The starting design is a 115-residue nanobody that sits against a mostly helical patch of a DNA alkylation repair protein from Bacillota, touching it with all three CDR loops. The structures and binding effects described here are computed rather than measured, so they may be mistaken.

Target sequence: MDKYNKMRILFEQYSNSEKAREMSKYMRNMFKFYGIPTPIRKSLYKDFLKEEKQSKQVDWNFLNQCFQDEHREFQYLVYDYLIKLNKFLSYEDISKIENYIRNKQWWDTIDFFDQELEPLG

Starting nanobody: QVQLQESGGGLVQAGGSLRLSCAASGSIASATLTTWYRQAPGKQREWVATMDKDGNKYYASSVEGRFTLSRDNAKNTVYLQMNSLKPEDTAVYYCNLVLGFDIYWGQGTQVTVSS

Here is the predicted structure of the unmutated complex.
Amino acid sequence: MDKYNKMRILFEQYSNSEKAREMSKYMRNMFKFYGIPTPIRKSLYKDFLKEEKQSKQVDWNFLNQCFQDEHREFQYLVYDYLIKLNKFLSYEDISKIENYIRNKQWWDTIDFFDQELEPLG
Amino acid sequence: QVQLQESGGGLVQAGGSLRLSCAASGSIASATLTTWYRQAPGKQREWVATMDKDGNKYYASSVEGRFTLSRDNAKNTVYLQMNSLKPEDTAVYYCNLVLGFDIYWGQGTQVTVSS
Repeated sequence: MDKYNKMRILFEQYSNSEKAREMSKYMRNMFKFYGIPTPIRKSLYKDFLKEEKQSKQVDWNFLNQCFQDEHREFQYLVYDYLIKLNKFLSYEDISKIENYIRNKQWWDTIDFFDQELEPLG
Repeated sequence: QVQLQESGGGLVQAGGSLRLSCAASGSIASATLTTWYRQAPGKQREWVATMDKDGNKYYASSVEGRFTLSRDNAKNTVYLQMNSLKPEDTAVYYCNLVLGFDIYWGQGTQVTVSS
């Protein structure tokens, strides 16, 4: 089973419909969510990102699969992956990153990400 | 392959307490996540509580303040202390362990809370 499908199974296992509704509400219902709180989501792939960094190259096929998933948690994974492996990005990769930004309303992603880090009960 | 064995379920009156245990056949110190789920008859499986590798604990809003996770790495066991139990807590409780991409489930233990 490829890396994307393994991660999707983990995310589905940790989905929470009540949290998904809350997260979608904060984003004015523009995005689907699994409903995985940010600390749990980052914990799910912390070791995976460490292993990916040790390969010293970005797996663009994996990132494209993640980006195509309709759930917002995969967009956050794409972002966290690129931050983790940023030193292995080349100038030629800028167009790939630009395509991600254009397809997902970059300014909404930044604002939502900051709000998701604040605790809400 | 890791095997999980839950114990500590039973019948208890509302307001009572139970402590569930999940014993693993291997080390839990490297587990990515350890989680309790529950499932009542005719309902979807519901997330209850999760502990991450660093010991941070997260709870469903329906149980926060009443349930407490802990673990004993030397005994490879995770605990769920359930206080102030309500009839709506009645369910089969399942332990779940994630190691990398590998997912392990216990067989479940019945908790029944009478009114």

Numbering is sequential along each chain, with no antibody scheme. The nanobody's CDR1 lies against target Y14 and L44, its CDR2 runs along the helix from P39 to D47, and its CDR3 covers the stretch from K6 to Y14 and reaches F48. The framework adds contacts with target Q13.

## Mutant 1: L33Y, D52G, K53L, Y58R

Before these replacements, nanobody L33 rests on target Y14 and L44, D52 hydrogen-bonds to S43, K53 forms a salt bridge with D47, and Y58 lies against P39 and I40.

The predicted effect is strongly negative, and the starting design stays. No reliable binding position emerges. Lost polar contacts or crowding by the new tyrosine could be responsible, but the effects cannot be separated.

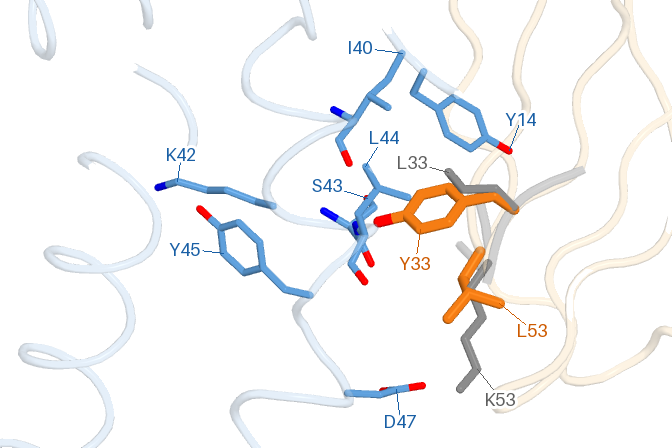
L33Y and K53L laid onto the starting pose near target Y14, L44 and D47, with old side chains gray, new ones orange and target residues blue. Each close-up shows one of several predicted models, with close polar atoms joined by dashes; a bond that most other predictions lack is treated as absent in the text.

## Mutant 2: V98A, I103V

Both replacements trim CDR3, where V98 touches target L10 and Y14, and I103 touches L10 and Q13.

Predicted binding is stronger, making this the best design so far. A98 keeps target Y14 and V103 keeps Q13, while both let go of L10. Nanobody N96 now packs against Y14, though T35 and D52 lose their hydrogen bonds to the target. Smaller side chains may let the loop settle more comfortably around the tyrosine.

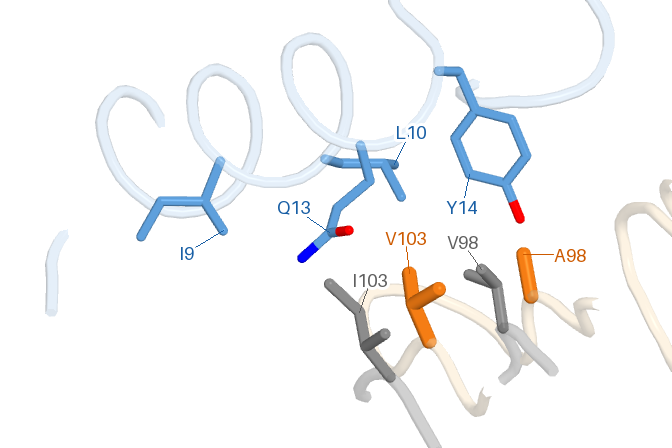
V98A and I103V beside target L10, Q13 and Y14.

## Mutant 3: S30R, T32S, K53R, K57T

Nanobody T32 leans on target L44, and K53 pairs with D47. Neither S30 nor K57 has a lasting contact.

The set is predicted to be advantageous and is carried forward. R53 retains the salt bridge, S32 grazes target S43, and R30 and T57 remain unengaged. Arginine may reach D47 more easily, but the contacts offer no clear explanation.

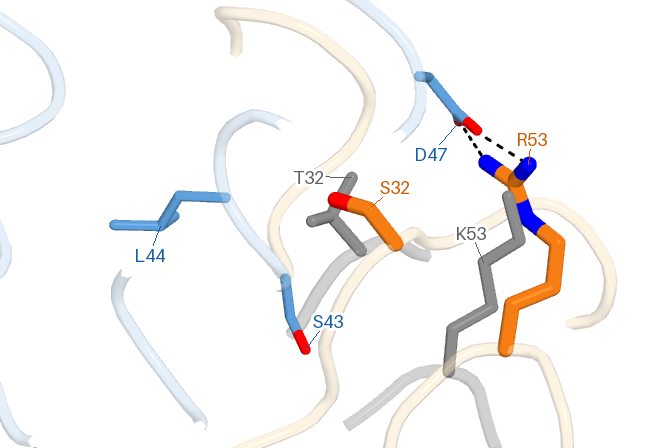
K53R and T32S with target S43, L44 and D47.

## Mutant 4: Y58V, F101L

Nanobody Y58 sits against target P39, while F101 nestles among K6, M7, L10 and F48.

Predicted affinity is much lower, so both aromatics stay. V58 still meets P39, but L101 no longer reaches L10. Leucine probably fills this hydrophobic site less completely than a ring, although Y58V may share the blame.

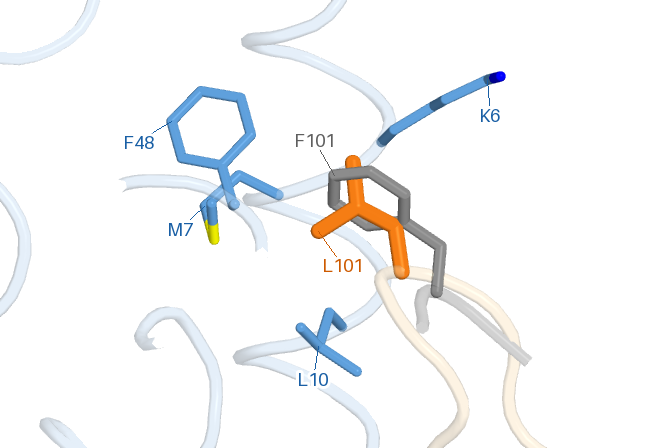
F101L among target K6, M7, L10 and F48.

## Mutant 5: D54E, Y58V, N96R, A98I

In CDR2, D54 forms a salt bridge with target K46 and Y58 touches P39. In CDR3, N96 and A98 both contact target Y14, with N96 supplying a hydrogen bond.

This combination is predicted to be very damaging and is dropped. The mutant cannot be placed on the target with confidence. Arginine and isoleucine may be too bulky for the space around Y14, though the CDR2 changes could also matter.

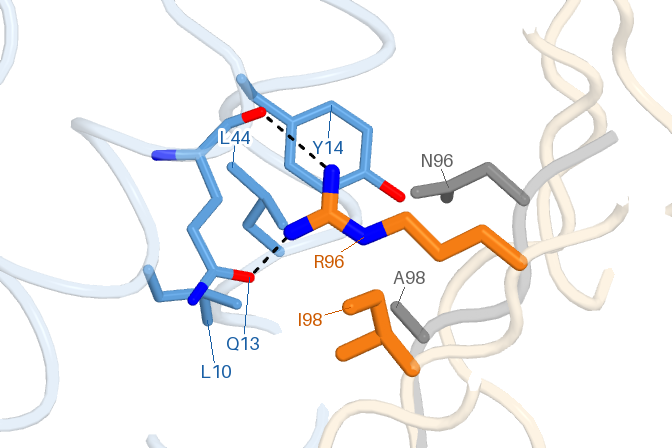
N96R and A98I near target L10, Q13, Y14 and L44.

## Mutant 6: F101V

Here the only change is to nanobody F101, the ring that contacts target K6, M7, L10 and F48.

Predicted binding is far weaker, and phenylalanine stays. There is no dependable pose to inspect, but the loss belongs to this position alone. Valine is also hydrophobic, which suggests that the site needs the ring's size and shape as well.

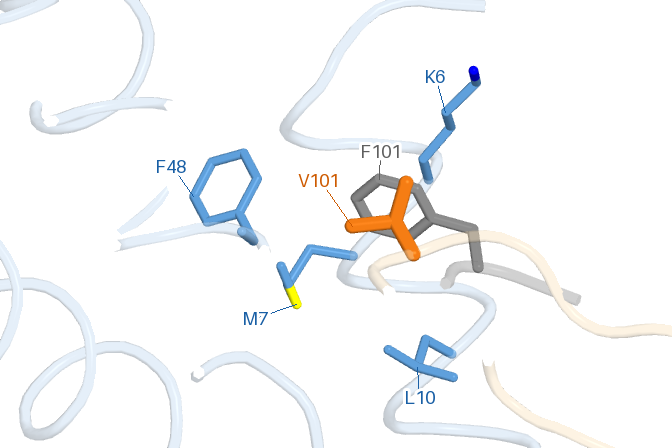
F101V with target K6, M7, L10 and F48.

## Mutant 7: L33F, R53G, D54Q, Y58L

Nanobody L33 now touches target Y14, S43 and L44. R53 and D54 pair with target D47 and K46 respectively, and Y58 rests on P39.

The predicted effect is sharply negative, and nothing is kept. The bound arrangement is uncertain. Neither glycine nor glutamine can form a salt bridge, and phenylalanine may crowd the space beside Y14, so several causes are plausible.

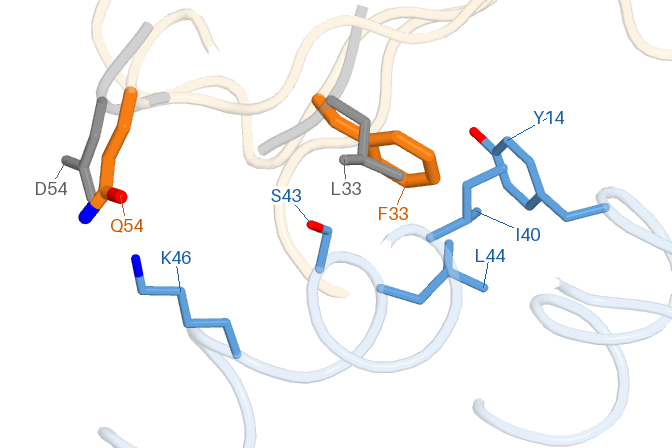
L33F and D54Q near target Y14, S43, L44 and K46.

## Mutant 8: G100L

G100, in CDR3, has no side chain and only brushes target L10.

Leucine is predicted to be tolerated, with binding about unchanged, and the best design so far keeps glycine. L100 does reach target D47, F48 and E51. Perhaps that extra packing is offset by the cost of covering charged groups or restricting the loop.

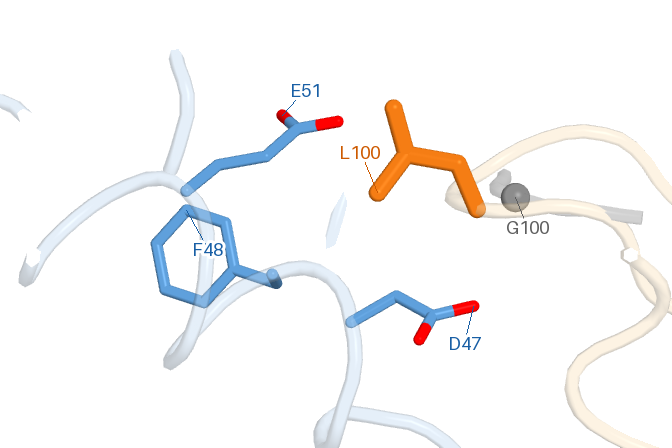
G100L beside target D47, F48 and E51.

## Mutant 9: L33A, D52L

Nanobody L33 lies against target Y14, S43 and L44, whereas D52 by now makes only glancing contact with S43.

Predicted affinity is higher, and both replacements go forward. L52 packs against target P39, I40 and S43, while A33 keeps only Y14. Nanobody S32 gains a backbone hydrogen bond to S43. Elsewhere, nanobody Q44, W47 and D54 lose their respective contacts with S17, I40 and K46. The new hydrophobic packing in CDR2 plausibly outweighs these losses.

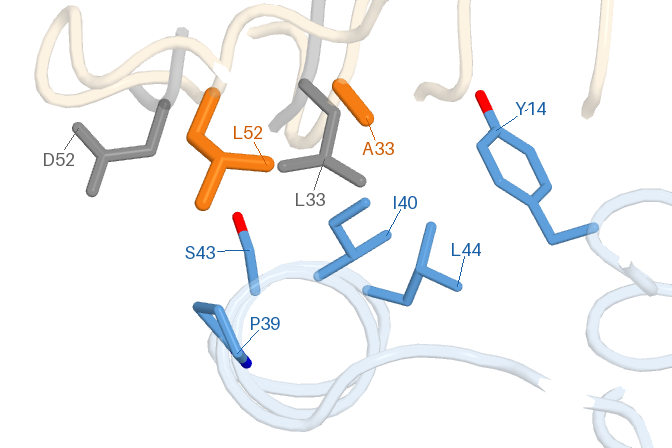
L33A and D52L with target Y14, P39, I40, S43 and L44.

## Mutant 10: A33L

This replacement returns leucine to nanobody position 33, where alanine touches only target Y14.

Predicted binding is stronger, giving a new best design so far. L33 spans target Y14, I40 and L44, and nanobody N96 packs against Y14 again. The design now differs from mutant 3 only by D52L, so that replacement is favorable in its own right and apparently masked a cost of L33A.

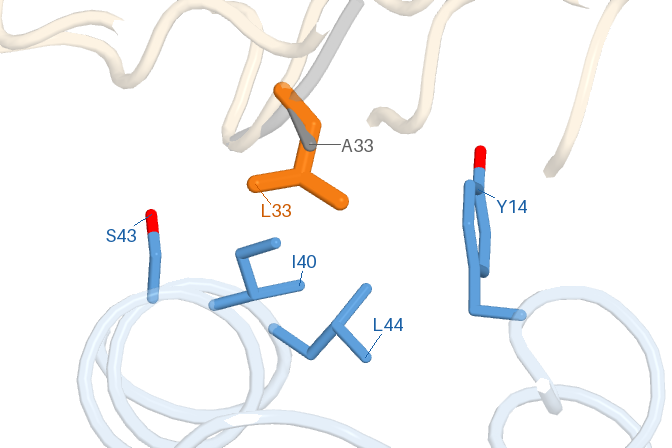
A33L among target Y14, I40, S43 and L44.

## Mutant 11: L33I

Nanobody L33, bridging target Y14, I40 and L44, becomes its isomer isoleucine.

The change is predicted to be highly damaging, so leucine remains. I33 touches S43 and L44 but misses Y14 and I40. Nanobody S32 also loses its backbone hydrogen bond to S43, and N96 its packing against Y14. Branching closer to the backbone seems to spoil the fit of both this residue and others.

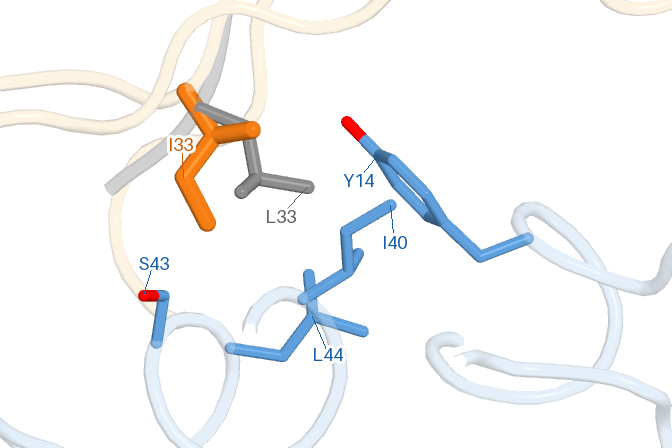
L33I with target Y14, I40, S43 and L44.

## Mutant 12: S32D, A98H

Nanobody S32 hydrogen-bonds with target S43, and A98 sits against Y14.

Predicted affinity is much lower, and the pair is discarded. D32 brings a negative charge close to target D47. H98 reaches L10, Y14 and L44, but nanobody L52, N96 and V103 lose their packing against S43, Y14 and Q13 respectively. Charge repulsion and crowding are both likely contributors.

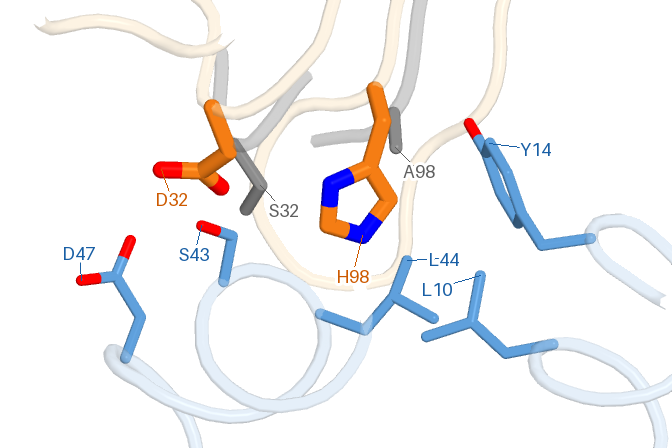
S32D and A98H near target L10, Y14, S43, L44 and D47.

## Mutant 13: Y58F, F101R

Nanobody Y58 contacts target P39, and F101 occupies the site formed by K6, M7, L10 and F48.

The predicted effect is strongly negative, and neither replacement is adopted. No trustworthy pose results. Arginine is the likelier culprit, since it brings positive charge to a greasy site bordered by lysine, but the loss of the Y58 hydroxyl is not tested alone.

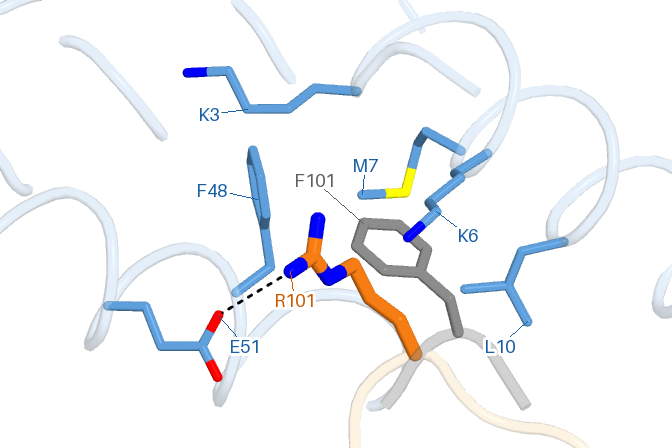
F101R among target K3, K6, M7, L10, F48 and E51.

## Mutant 14: R30Y, T35I

These CDR1 residues make only faint contact, R30 with target D47 and T35 with Y14.

Predicted binding is weaker, leaving the best design so far unchanged. Y30 still just skims D47, while I35 packs against Y14. The contacts do not explain the decline, although removing a positive charge near D47 might contribute.

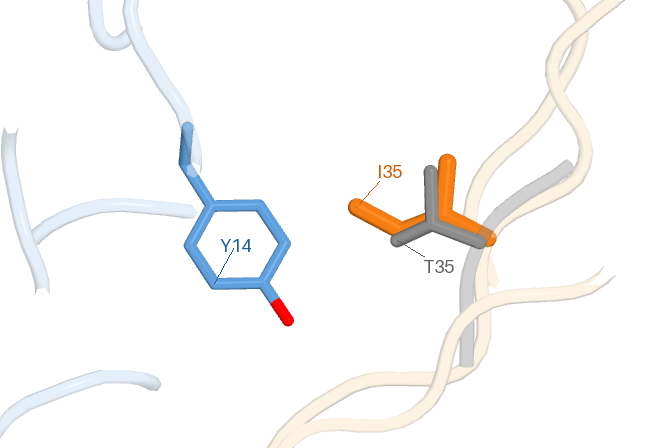
T35I beside target Y14.

## Mutant 15: N96D, G100S

Nanobody N96 both hydrogen-bonds to and packs against target Y14, while G100 lightly touches L10 and L44.

The pair is predicted to be damaging and is set aside. D96 preserves both interactions and S100 grazes L10, so the contacts reveal little. Partly burying a charge or losing glycine's flexibility could carry a cost.

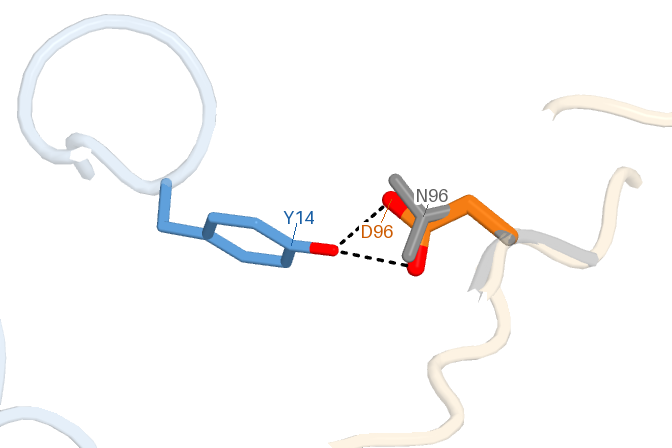
N96D next to target Y14.

## Mutant 16: L33G, D102S

Nanobody L33 fills the space between target Y14, I40 and L44, while D102 has no persistent partner.

Predicted affinity is lower, and both replacements are dropped. G33 scarcely reaches Y14, and S102 stays free. Nanobody T35 and W105 gain hydrogen bonds to target Y14 and Q13, but N96 loses its packing against Y14 and F101 loses L10. The new bonds apparently do not make up for the missing packing.

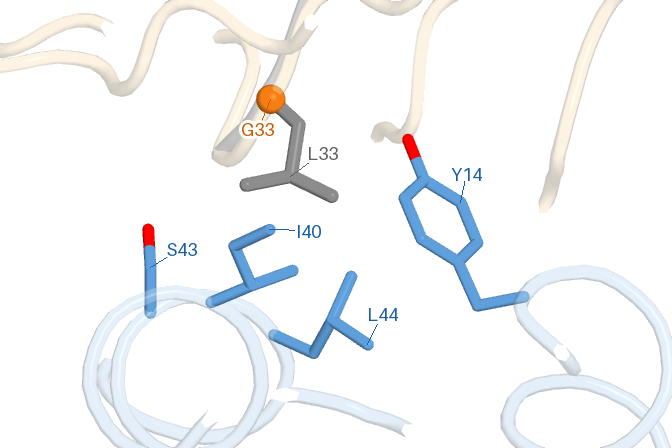
L33G with target Y14, I40, S43 and L44.

## The final design

Mutant 10 is the best overall, with a confidently modelled interface and much stronger predicted binding than the start. It carries S30R, T32S, D52L, K53R, K57T, V98A and I103V.

Final nanobody: QVQLQESGGGLVQAGGSLRLSCAASGSIARASLTTWYRQAPGKQREWVATMLRDGNTYYASSVEGRFTLSRDNAKNTVYLQMNSLKPEDTAVYYCNLALGFDVYWGQGTQVTVSS

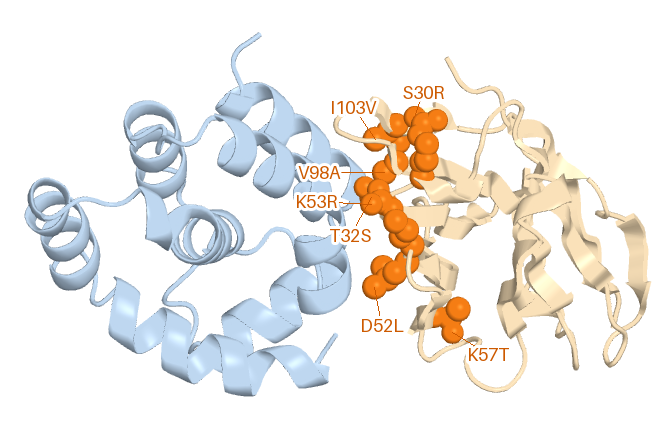
The whole final complex, with the target pale blue, the nanobody pale orange and side chains that differ from the start as orange spheres.

## What this target wants

The predictions favor hydrophobic side chains of particular shapes. The clearest cases are the nanobody's phenylalanine at 101, against target K6, M7, L10 and F48; leucine at 33, across Y14, I40 and L44; and leucine at 52, on P39, I40 and S43.

Evidence for the supporting positions comes from combined replacements and is less certain. Around target Y14 and Q13, the favored nanobody has a neutral hydrogen-bonding asparagine at 96 and small side chains at 98 and 103. Along the other helix, it offers serine at 32 to S43, a positive charge at 53 to D47, and tyrosine at 58 to P39.

The predictions argue against shrinking nanobody F101 and against shortening or rebranching L33. More tentatively, they disfavor bulk at 98, charge at 96 or 101, and an acidic residue facing target D47. Extra contacts alone, as with leucine at 100, need not raise predicted affinity.